# Reading a minibinder interface on carboxy-cis,cis-muconate cyclase

Let's begin with the surface our binder covers. It is a patch of loops and strands on carboxy-cis,cis-muconate cyclase from leotiomyceta, where aromatic side chains sit among acidic and basic ones. A 76-residue minibinder lies across it, making contact mainly through two helices.

Here is the target, which may be one domain of the protein: MRLATAFSLLCLGSNAAAKLHHLYVGSFNASAIYNVAFDDEALSLSLVQSFPTSDAHFWIDFDHEKKNIYTTSVSKWSSYKIMNNMSIVHTRSLPLTGSCPGSQSIFLTTSPHPPHRVYGSSFGGDVSCGNVFSVHENGTLSDTVQAFDYGSGSGVHGLALAPGGEMLYSADDTGNAVWTHRVDSRTGEVHLVDRLAAPVSGADPRHIVVHPGGGFAYVVFEGTNRLAVYSIDSDGGLAYANISYPLIPPDHNTTAYWSDEVSLSHSTSYLWASSRSRIPDSPGYITAFTLSPSGEIQSQLFLTPTSSSGGMANAVSPSAFSDEFVALTDNERGFVQIWGFDGVGAGVVDTLELAGNGCCANAIWYD

And here is the starting binder: MSKKKKIRVEFENVSTSSELFKLYIRKLDELYEQVDEQLDKGIDPDEIELDITGGSVSPYLELEIDKQVKKHVRKR

Modelled complex:
């Protein structure tokens, strides 16, 4: 509590600067990307700018230097350059390619390791495709290096690279499996190693993240509303660790929920996950876990109702600057929301509703 | 005989995210009922095709409907 020494208006007013942290936000319905600022002193969100785009962007992510944003773009993949004033400029789009009729781009991830490929998956129709892209030196999308498919019945909704970039893991929602591909260090192309069925029918792996220690992956099961733990062996192979945690209260009807997101905190000491309610005006849930330095889950800290159902999103996005804040997107009311976290519990700090038709898909922290 | 049974669902125009989400859930429940009627008649799930139209339909909405109907059929 520092209020007495900080209350001099002349001292505060003339020398205080808001600590602004910026996010970029994609949309399922609007053809736009939003720039939003969080002031960590005022504890407030504001819309900085809306950037009209030619397509909705279901997922967005930065390159390793945060000089570019890559996006899904319905039937395409797009790159945008981030300008010094935080504005974005479209630089390139490449088509979704492969034997996946009726499929749309749904997810992407970027490799921080040379040759810095971008990895994307498609969803919808009978088959998911994977696309691997080269980038120019400035990060603009260049060419499709590889197009491959996950086979009949697949619906890959999430991707994660191993920390060294040597393996690509894919969460197959429709196919109820997790895929492992080895990444060629020279070309970035992938080669199938294994397809591992989920441990139960109807689990539906949706998103996946890998602990930086390289020993564990965490997978959100959309269908059973569980956070599942997978071990990673010395060859990069996945095995289900026979450990999972609830993402909804155990006495709640499993079919009324569809869990969506898992993400690591800034320090990687915490793992965040979220669930969505299928029932309008009924809450989803947000939770955090403590992790050991090697990535073992030590405890589940809370399971707290969210402000809305989450709609078709409730994507939790831990801040890039501190463990004390995470963003949560919502597509039912169309908001970006900040939750504060004190190491034990979490609560809403501020909500920014974006006007018009529903935002939001995911949010990524620039700073 | 025709290999596909088409089930048509039409989405009316709405102007807010809340209206769209409520519409989506309502239309999804209608789709479940129509799909169940065809399955009860012995139609093969692989022979059912969804025809989703209307001013509020978006590319993402089509993906989510397809996903949820497939899961509904699988769990039935």
């Amino acid at each position: 509590m520092r209020l007495a020494t900080a209350f001099s208006l002349l001292c505060l007013g003339s020398n205080a600067a808001a600590k602004l942290h910026h996010l970029y936000v994609g949309s399922f319905n609007a053809s736009a990307i939003y720039n939003v600022a969080f002031d960590d002193e005022a504890l407030s969100l504001s819309l900085v700018q809306s950037f009209p785009t030619s397509d909705a962007h279901f997922w967005i992510d930065f390159d390793h230097e945060k000089k570019n944003i890559y996006t899904t773009s319905v039937s395409k993949w797009s790159s945008y350059k981030i300008m010094n004033n935080m504005s974005i400029v479209h630089t390139r789009s490449l088509p979704l390619t492969g034997s996946c009729p009726g499929s749309q781009s749904i997810f992407l991830t970027t490799s921080p390791h040379p040759p810095h490929r971008v990895y994307g998956s498609s969803f919808g129709g009978d088959v998911s495709c994977g696309n691997v892209f080269s980038v120019h030196e400035n990060g603009t999308l260049s060419d499709t290096v590889q197009a491959f498919d996950y086979g009949s019945g697949s619906g890959v909704h999430g991707l994660a690279l191993a920390p060294g970039g040597e393996m690509l893991y894919s969460a197959d929602d429709t196919g109820n499996a997790v895929w492992t591909h080895r990444v060629d260090s020279r070309t970035g192309e992938v080669h199938l190693v294994d397809r591992l069925a989920a441990p139960v029918s109807g689990a539906d792996p949706r998103h996946i993240v890998v602990h930086p220690g390289g020993g564990f992956a965490y997978v959100v099961f959309e269908g059973t509303n569980r956070l599942a733990v997978y071990s990673i062996d010395s060859d990069g192979g996945l095995a289900y660790a026979n450990i999972s945690y609830p993402l909804i209260p155990p006495d709640h009807n499993t079919t009324a929920y569809w869990s969506d997101e898992v993400s690591l905190s800034h320090s990687t000491s915490y793992l965040w996950a979220s669930s969505r309610s299928r029932i309008p005006d009924s809450p989803g849930y947000i939770t955090a876990f403590t992790l050991s330095p090697s990535g073992e889950i030590q405890s589940q800290l809370f399971l707290t109702p969210t402000s809305s159902s989450g709609g078709m999103a409730n994507a939790v996005s831990p801040s890039a600057f501190s463990d004390e804040f995470v963003a949560l997107t919502d597509n039912e009311r169309g908001f970006v929301q900040i939750w504060g976290f004190d190491g034990v519990g979490a609560g809403v700090v501020d909500t920014l509703e974006l006007a018009g038709n529903g935002c939001c898909a995911n949010a990524i922290w620039y700073d | 005989m025709s290999k596909k049974k088409k089930i048509r669902v039409e989405f009316e125009n709405v102007s807010t995210s809340s209206e769209l989400f409520k519409l989506y859930i309502r239309k999804l429940d209608e789709l479940y009922e129509q799909v169940d009627e065809q399955l009860d008649k012995g139609i093969d799930p692989d022979e059912i095709e969804l025809d989703i139209t209307g001013g509020s339909v978006s590319p993402y909405l089509e993906l989510e409907i397809d996903k949820q109907v497939k899961k509904h059929v699988r769990k039935r």

Every structure and outcome you will meet is a computed prediction, a reasonable guess perhaps, but never a measurement.

At the outset, the binder's first helix runs past the target's W258, P280 and M312. Its second helix reaches from the target's F28 and F58 to an acidic cluster of D173, D204 and E222. All substitutions are in the binder, and each variant is built on and compared with the best design so far, which I call the current lead.

## K71Y

For K71Y, the predicted binding outlook is strongly negative. K71, on the binder's second helix, forms salt bridges with the target's D173, D204 and E222. With tyrosine there, the binder cannot be placed reliably at all. The likely reason is that a neutral ring cannot balance a cluster of carboxylates. We keep the starting design.

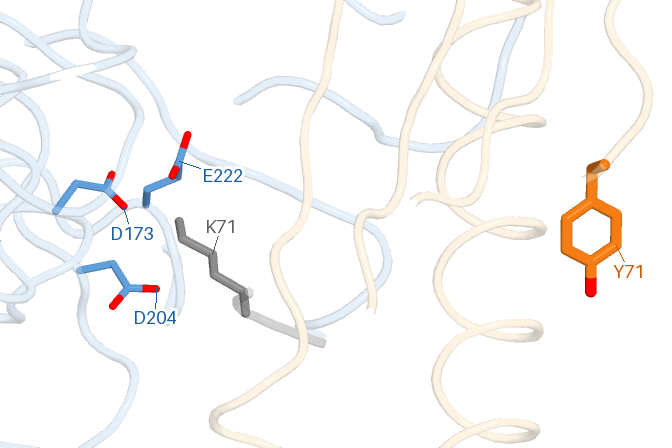
K71Y laid onto the earlier design's pose near D173, D204 and E222, with the old side chain gray, the new one orange and target residues blue. Throughout, dashed lines are the polar contacts of just the one model drawn; the description keeps to bonds found in a majority of the models.

## Y24F and D66E

The variant with Y24F and D66E is predicted to bind more tightly than the current lead. On the first helix, F24 rests against the target's W258 and M312 just as tyrosine did, so the hydroxyl looks dispensable. On the second, D66 only grazes the target's G124 and G125, while the longer E66 reaches a hydrogen bond with the G125 backbone.

Elsewhere, binder Y32 gains a hydrogen bond to target R278, and binder L63 leaves target F58. We cannot divide the credit between the substitutions, and both go forward in the new lead.

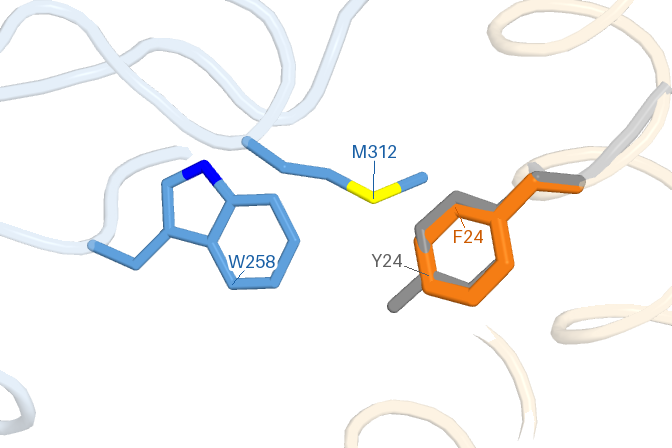
Y24F beside the target's W258 and M312.

## L28V and R74E

If we introduce L28V and R74E, binding is expected to weaken sharply. Binder position 28, on the first helix, hardly meets the target's R278 with either side chain. R74, on the second helix, has a salt bridge with target D204, whereas E74 merely brushes target T174. Reversing a charge beside an acidic patch is the more plausible cause, though this pair does not isolate it. Neither substitution is kept.

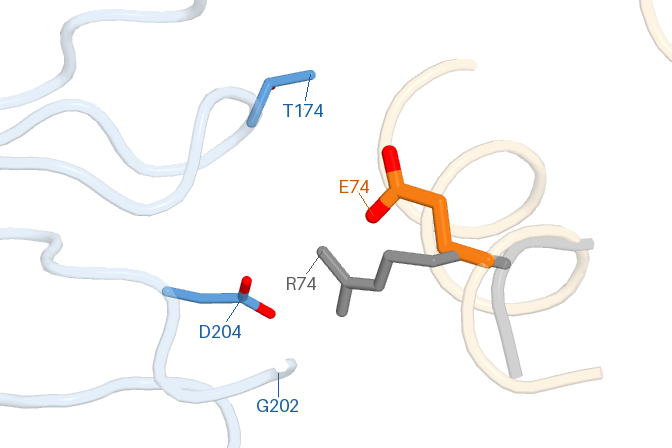
R74E with the target's T174, G202 and D204.

## L20I and Y60I

Were the binder to take on L20I and Y60I, the predicted result would be a loss of binding. On the first helix, L20 leans on the target's N357, while I20 only skims target N29. On the second, I60 retains tyrosine's neighbors, the target's F28, F58 and M312.

A few contacts appear elsewhere, but binder F24 loses target M312 and binder Y32 loses target R278. The β-branched isoleucines may suit these helical sites less well, although we cannot say which matters more. The lead stands.

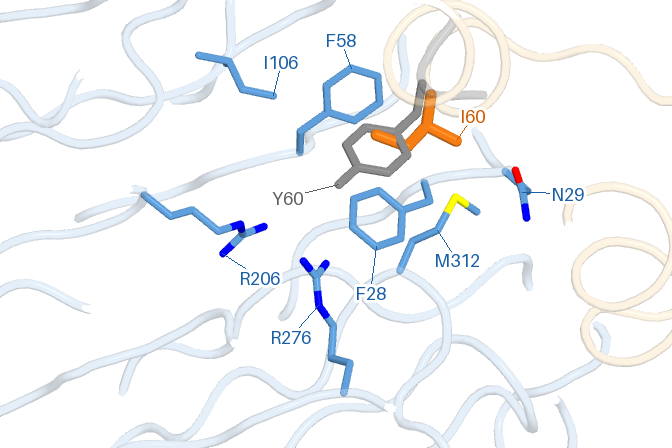
Y60I among the target's F28, N29, F58, I106, R206, R276 and M312.

## Y60H

Now consider Y60H alone, which the prediction makes probably tighter than the current lead. Histidine sits against the same target residues, F28, F58 and M312. Binder K67 gains a salt bridge with target D173, and binder S17 regains a hydrogen bond to the target's G358 backbone, while the bond from binder Y32 to target R278 disappears.

Perhaps a smaller, polar ring lets the helix settle better, but its immediate contacts do not explain the gain. H60 joins F24 and E66 in the lead.

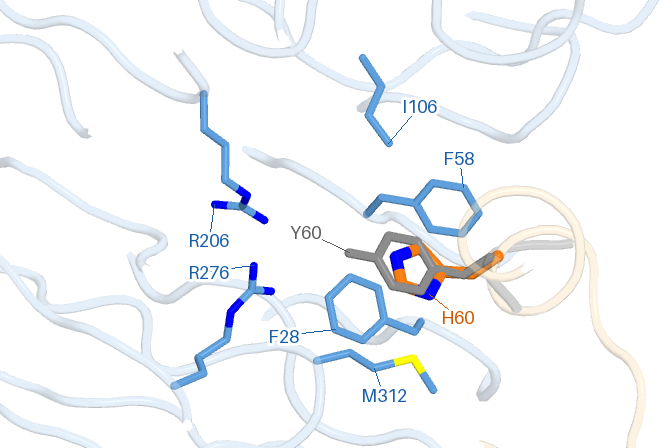
Y60H among the target's F28, F58, I106, R206, R276 and M312.

## F21P

With F21P, the computed outlook for binding is very unfavorable. F21 projects from the first helix onto the target's P280, G311, M312 and E332. The proline variant has no dependable bound arrangement. Proline removes the broad aromatic face and also the backbone NH that a helix uses for hydrogen bonding, so it may damage both contact and fold. F21 stays.

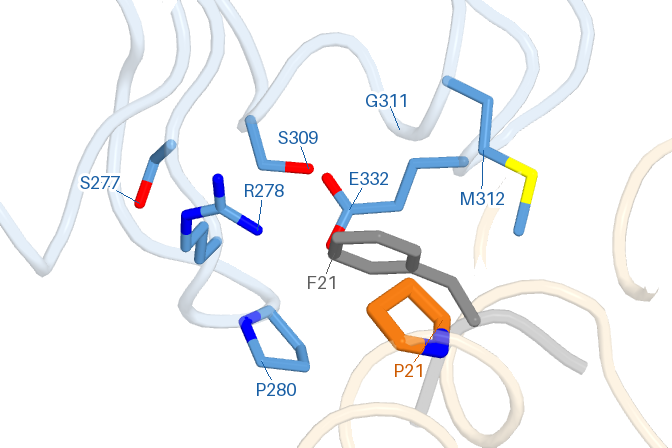
F21P near the target's S277, R278, P280, S309, G311, M312 and E332.

## I25D and Q68Y

The variant carrying I25D and Q68Y is predicted to bind far less tightly than the current lead. I25, on the first helix, covers the target's P280. Q68, on the second, lies against target W258 and hydrogen bonds to target R278.

After the substitutions there is no trustworthy pose to inspect. Aspartate is a poor partner for a proline ring, and tyrosine may crowd the space glutamine occupied; either could be responsible. We leave both behind.

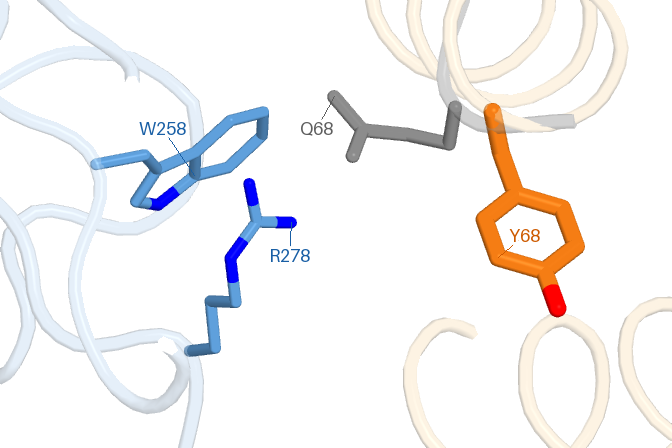
Q68Y laid onto the earlier design's pose beside the target's W258 and R278.

## K22L

If K22L goes into the binder, we expect binding to weaken greatly. This first-helix lysine does two jobs: its hydrocarbon stem touches the target's P280, and its charged tip pairs with target D281. Leucine does only the first. Binder S18 picks up a hydrogen bond to the target's E332 backbone, but that apparently cannot replace the salt bridge. We keep K22.

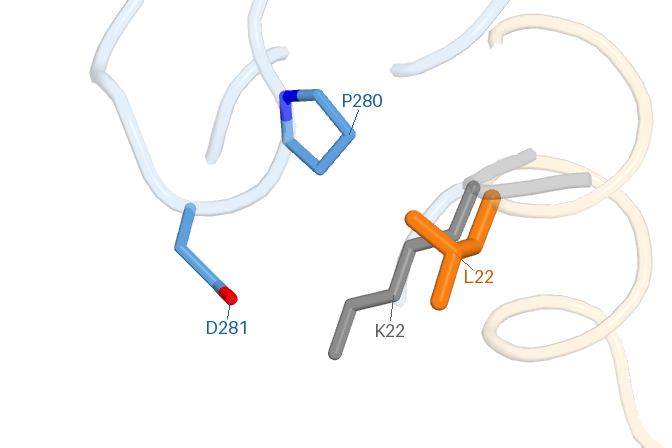
K22L beside the target's P280 and D281.

## K67M and K75E

Were we to make K67M and K75E, the modelled result would be a severe loss of binding. Both lie on the second helix. K67 rests on the target's F123 and forms salt bridges with its D173 and E222, despite the target's positive R206 and R276 nearby. K75 has no consistent partner.

The variant finds no convincing placement. Losing K67's charge is the natural suspect, although E75 also makes this helix more negative near an acidic surface. The lead is unchanged.

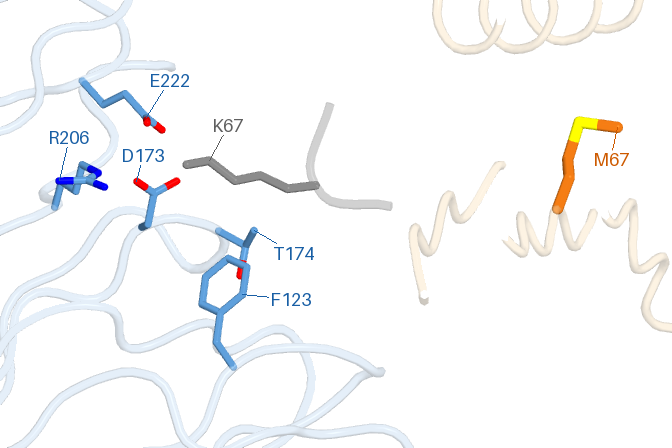
K67M laid onto the earlier design's pose among the target's F123, D173, T174, R206 and E222.

## H60F

Take H60F next, predicted to be probably looser than the current lead. Phenylalanine touches the target's F28, F58 and M312, as histidine does, and binder K70 adds a contact with target T174. The contacts alone therefore offer no explanation. Since histidine also outperforms tyrosine, we can infer that its compact size or its ring nitrogens suit this site. H60 remains.

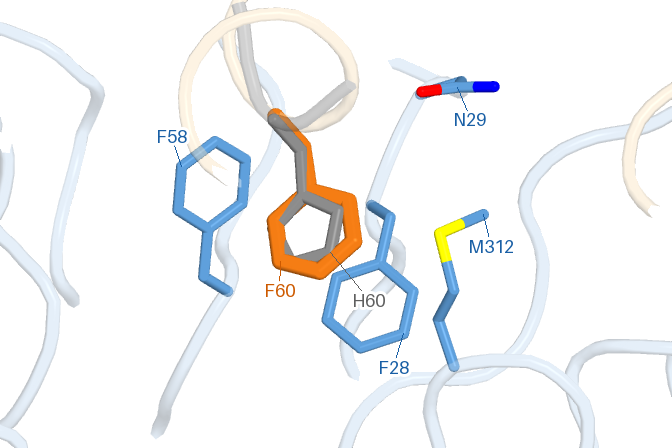
H60F with the target's F28, N29, F58 and M312.

## K22H and L63W

For K22H with L63W, the predicted outlook is decidedly poor. H22 touches the target's P280 and E332 but lacks the salt bridge to D281. On the second helix, L63 contacts target Q104, and tryptophan extends that reach to target V74 and G124.

Binder S17 and S18 gain contacts, yet binder P59 loses its backbone hydrogen bond to target Q104, and binder H60 loses target M312. The bulky ring may displace its neighbors, but K22L suggests the missing charge could be enough. Neither is adopted.

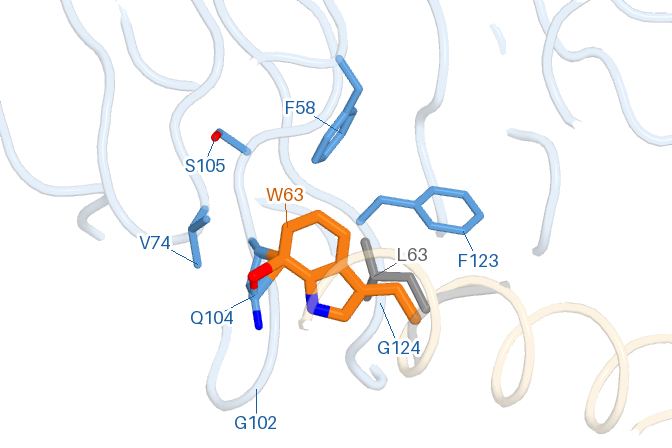
L63W among the target's F58, V74, G102, Q104, S105, F123 and G124.

## Q68E and K70M

The Q68E and K70M variant is expected to bind less tightly than the current lead. Both sites are on the second helix. E68 stays against the target's W258 and forms a salt bridge with its R278, but also puts negative charge near its E222. M70 trades lysine's hydrogen bond to the target's G125 backbone for contact with target T174.

Binder K67 also loses its salt bridge to target D173. Together, the substitutions make the helix more negative, which may outweigh the new ion pair. We retain Q68 and K70.

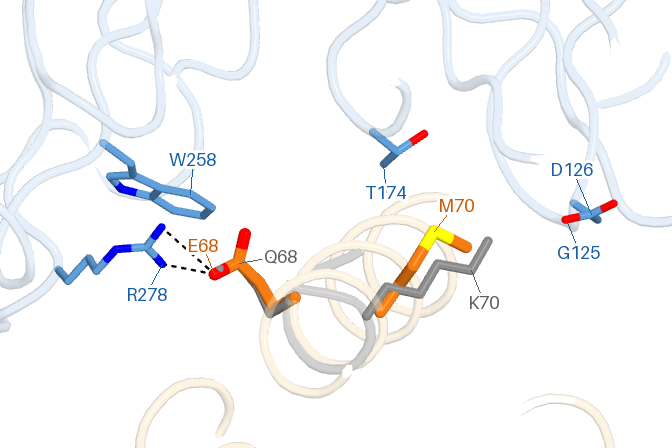
Q68E and K70M with the target's G125, D126, T174, W258 and R278.

## F21Y and L63M

If we introduce F21Y and L63M, predicted binding stays about the same. Y21 preserves phenylalanine's contacts and adds hydrogen bonds to the target's W258 and S277 backbone. M63 reaches beyond target Q104 to its F58, I106, F123 and G124, and binder K70 gains a salt bridge with target D126.

So a richer set of contacts need not mean a better design. Burying a hydroxyl and ordering a flexible methionine may carry costs, or the two substitutions may offset each other. The lead keeps F21 and L63.

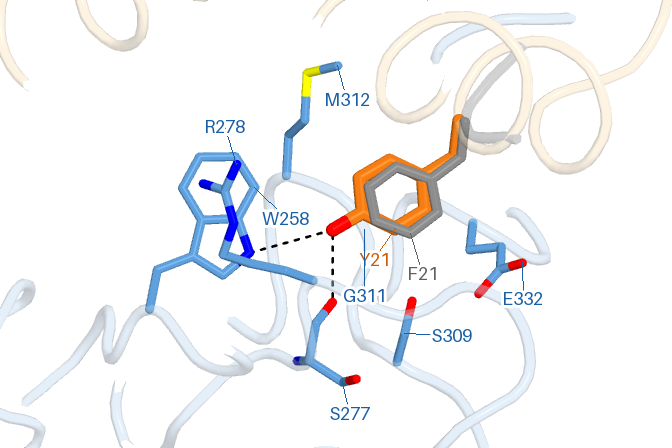
F21Y among the target's W258, S277, R278, S309, G311, M312 and E332.

## L63T

Were the binder to carry L63T, the computed result would be a large drop in binding. Leucine lies against the target's Q104; threonine hydrogen bonds to it and touches target F123. That sounds like a fair exchange, so the contacts do not readily explain the drop. Threonine offers less nonpolar surface and favors helices less, which may matter more than its hydrogen bond. L63 stays.

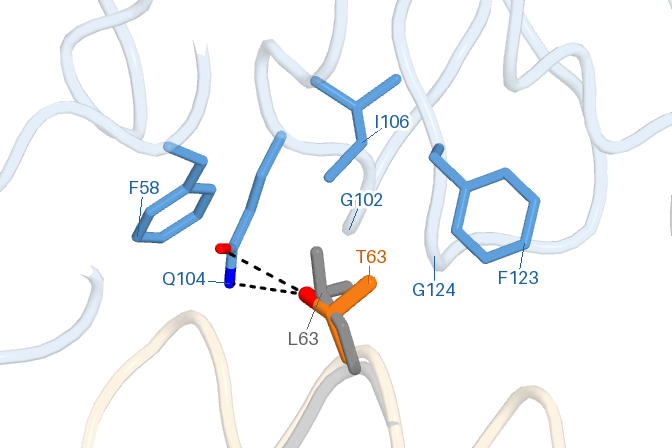
L63T among the target's F58, G102, Q104, I106, F123 and G124.

## K22I and H60W

Consider K22I with H60W, probably much looser than the current lead according to the prediction. I22 keeps contact with the target's P280 but loses the salt bridge to D281. W60 still meets the target's F28, F58 and M312, while binder F21 shifts from target M312 toward S309.

The lost salt bridge fits the other substitutions at binder position 22, so we cannot judge tryptophan separately. Neither goes forward.

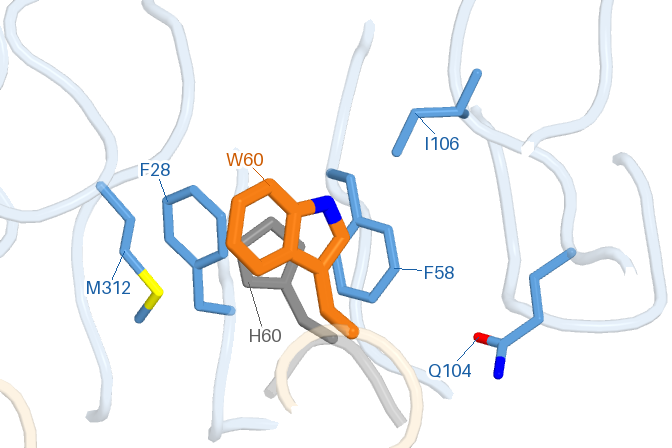
H60W with the target's F28, F58, Q104, I106 and M312.

## S15V and I25V

For S15V with I25V, the modelled binding outlook is negative. Binder position 15, in a loop, scarcely reaches the target's N357 either way. V25 still touches target P280, though with one carbon fewer than isoleucine. Thinner coverage or a less accommodating loop might be responsible, but the contacts do not settle it. The lead holds.

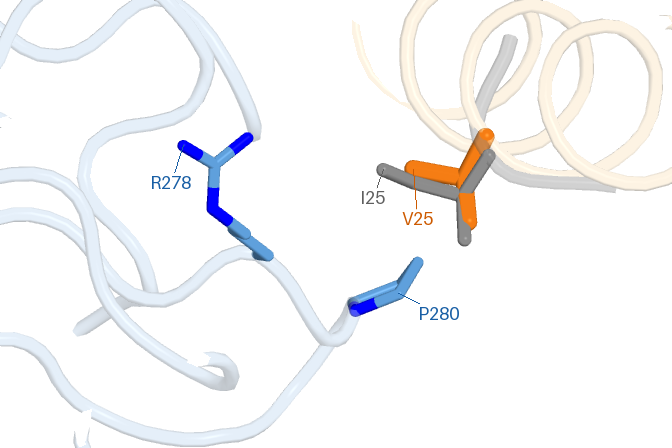
I25V beside the target's R278 and P280.

## The final design

The best design overall carries Y24F, D66E and Y60H. It is predicted to bind far better than the start, and its interface is modelled with confidence.

Here is its sequence: MSKKKKIRVEFENVSTSSELFKLFIRKLDELYEQVDEQLDKGIDPDEIELDITGGSVSPHLELEIEKQVKKHVRKR

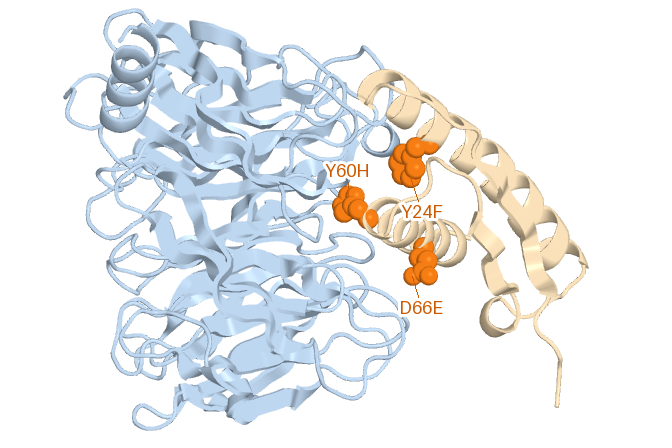
The whole final complex, with the target pale blue, the binder pale orange and the side chains that differ from the start as orange spheres.

## What this target wants

The predictions favor positive charge facing the target's acids: binder K71 at D173, D204 and E222, and binder K22 at D281. Binder K67 and R74 appear to serve the same acidic cluster as K71, though each is changed only alongside another substitution.

On the binder's first helix, they favor an aromatic ring at position 21 over the target's P280 and M312, with F24 against target W258 and I25 against target P280. On the second helix, they prefer histidine at 60 to tyrosine or phenylalanine, and a medium-sized nonpolar residue at 63. Binder Q68 and K70 are worth retaining, as is E66, whose benefit cannot be separated from that of F24.

They argue against neutralizing or reversing those positive charges, against proline at binder position 21 and against threonine at 63. Be wary of any added contact that costs a salt bridge, because here the predictions do not reward that trade.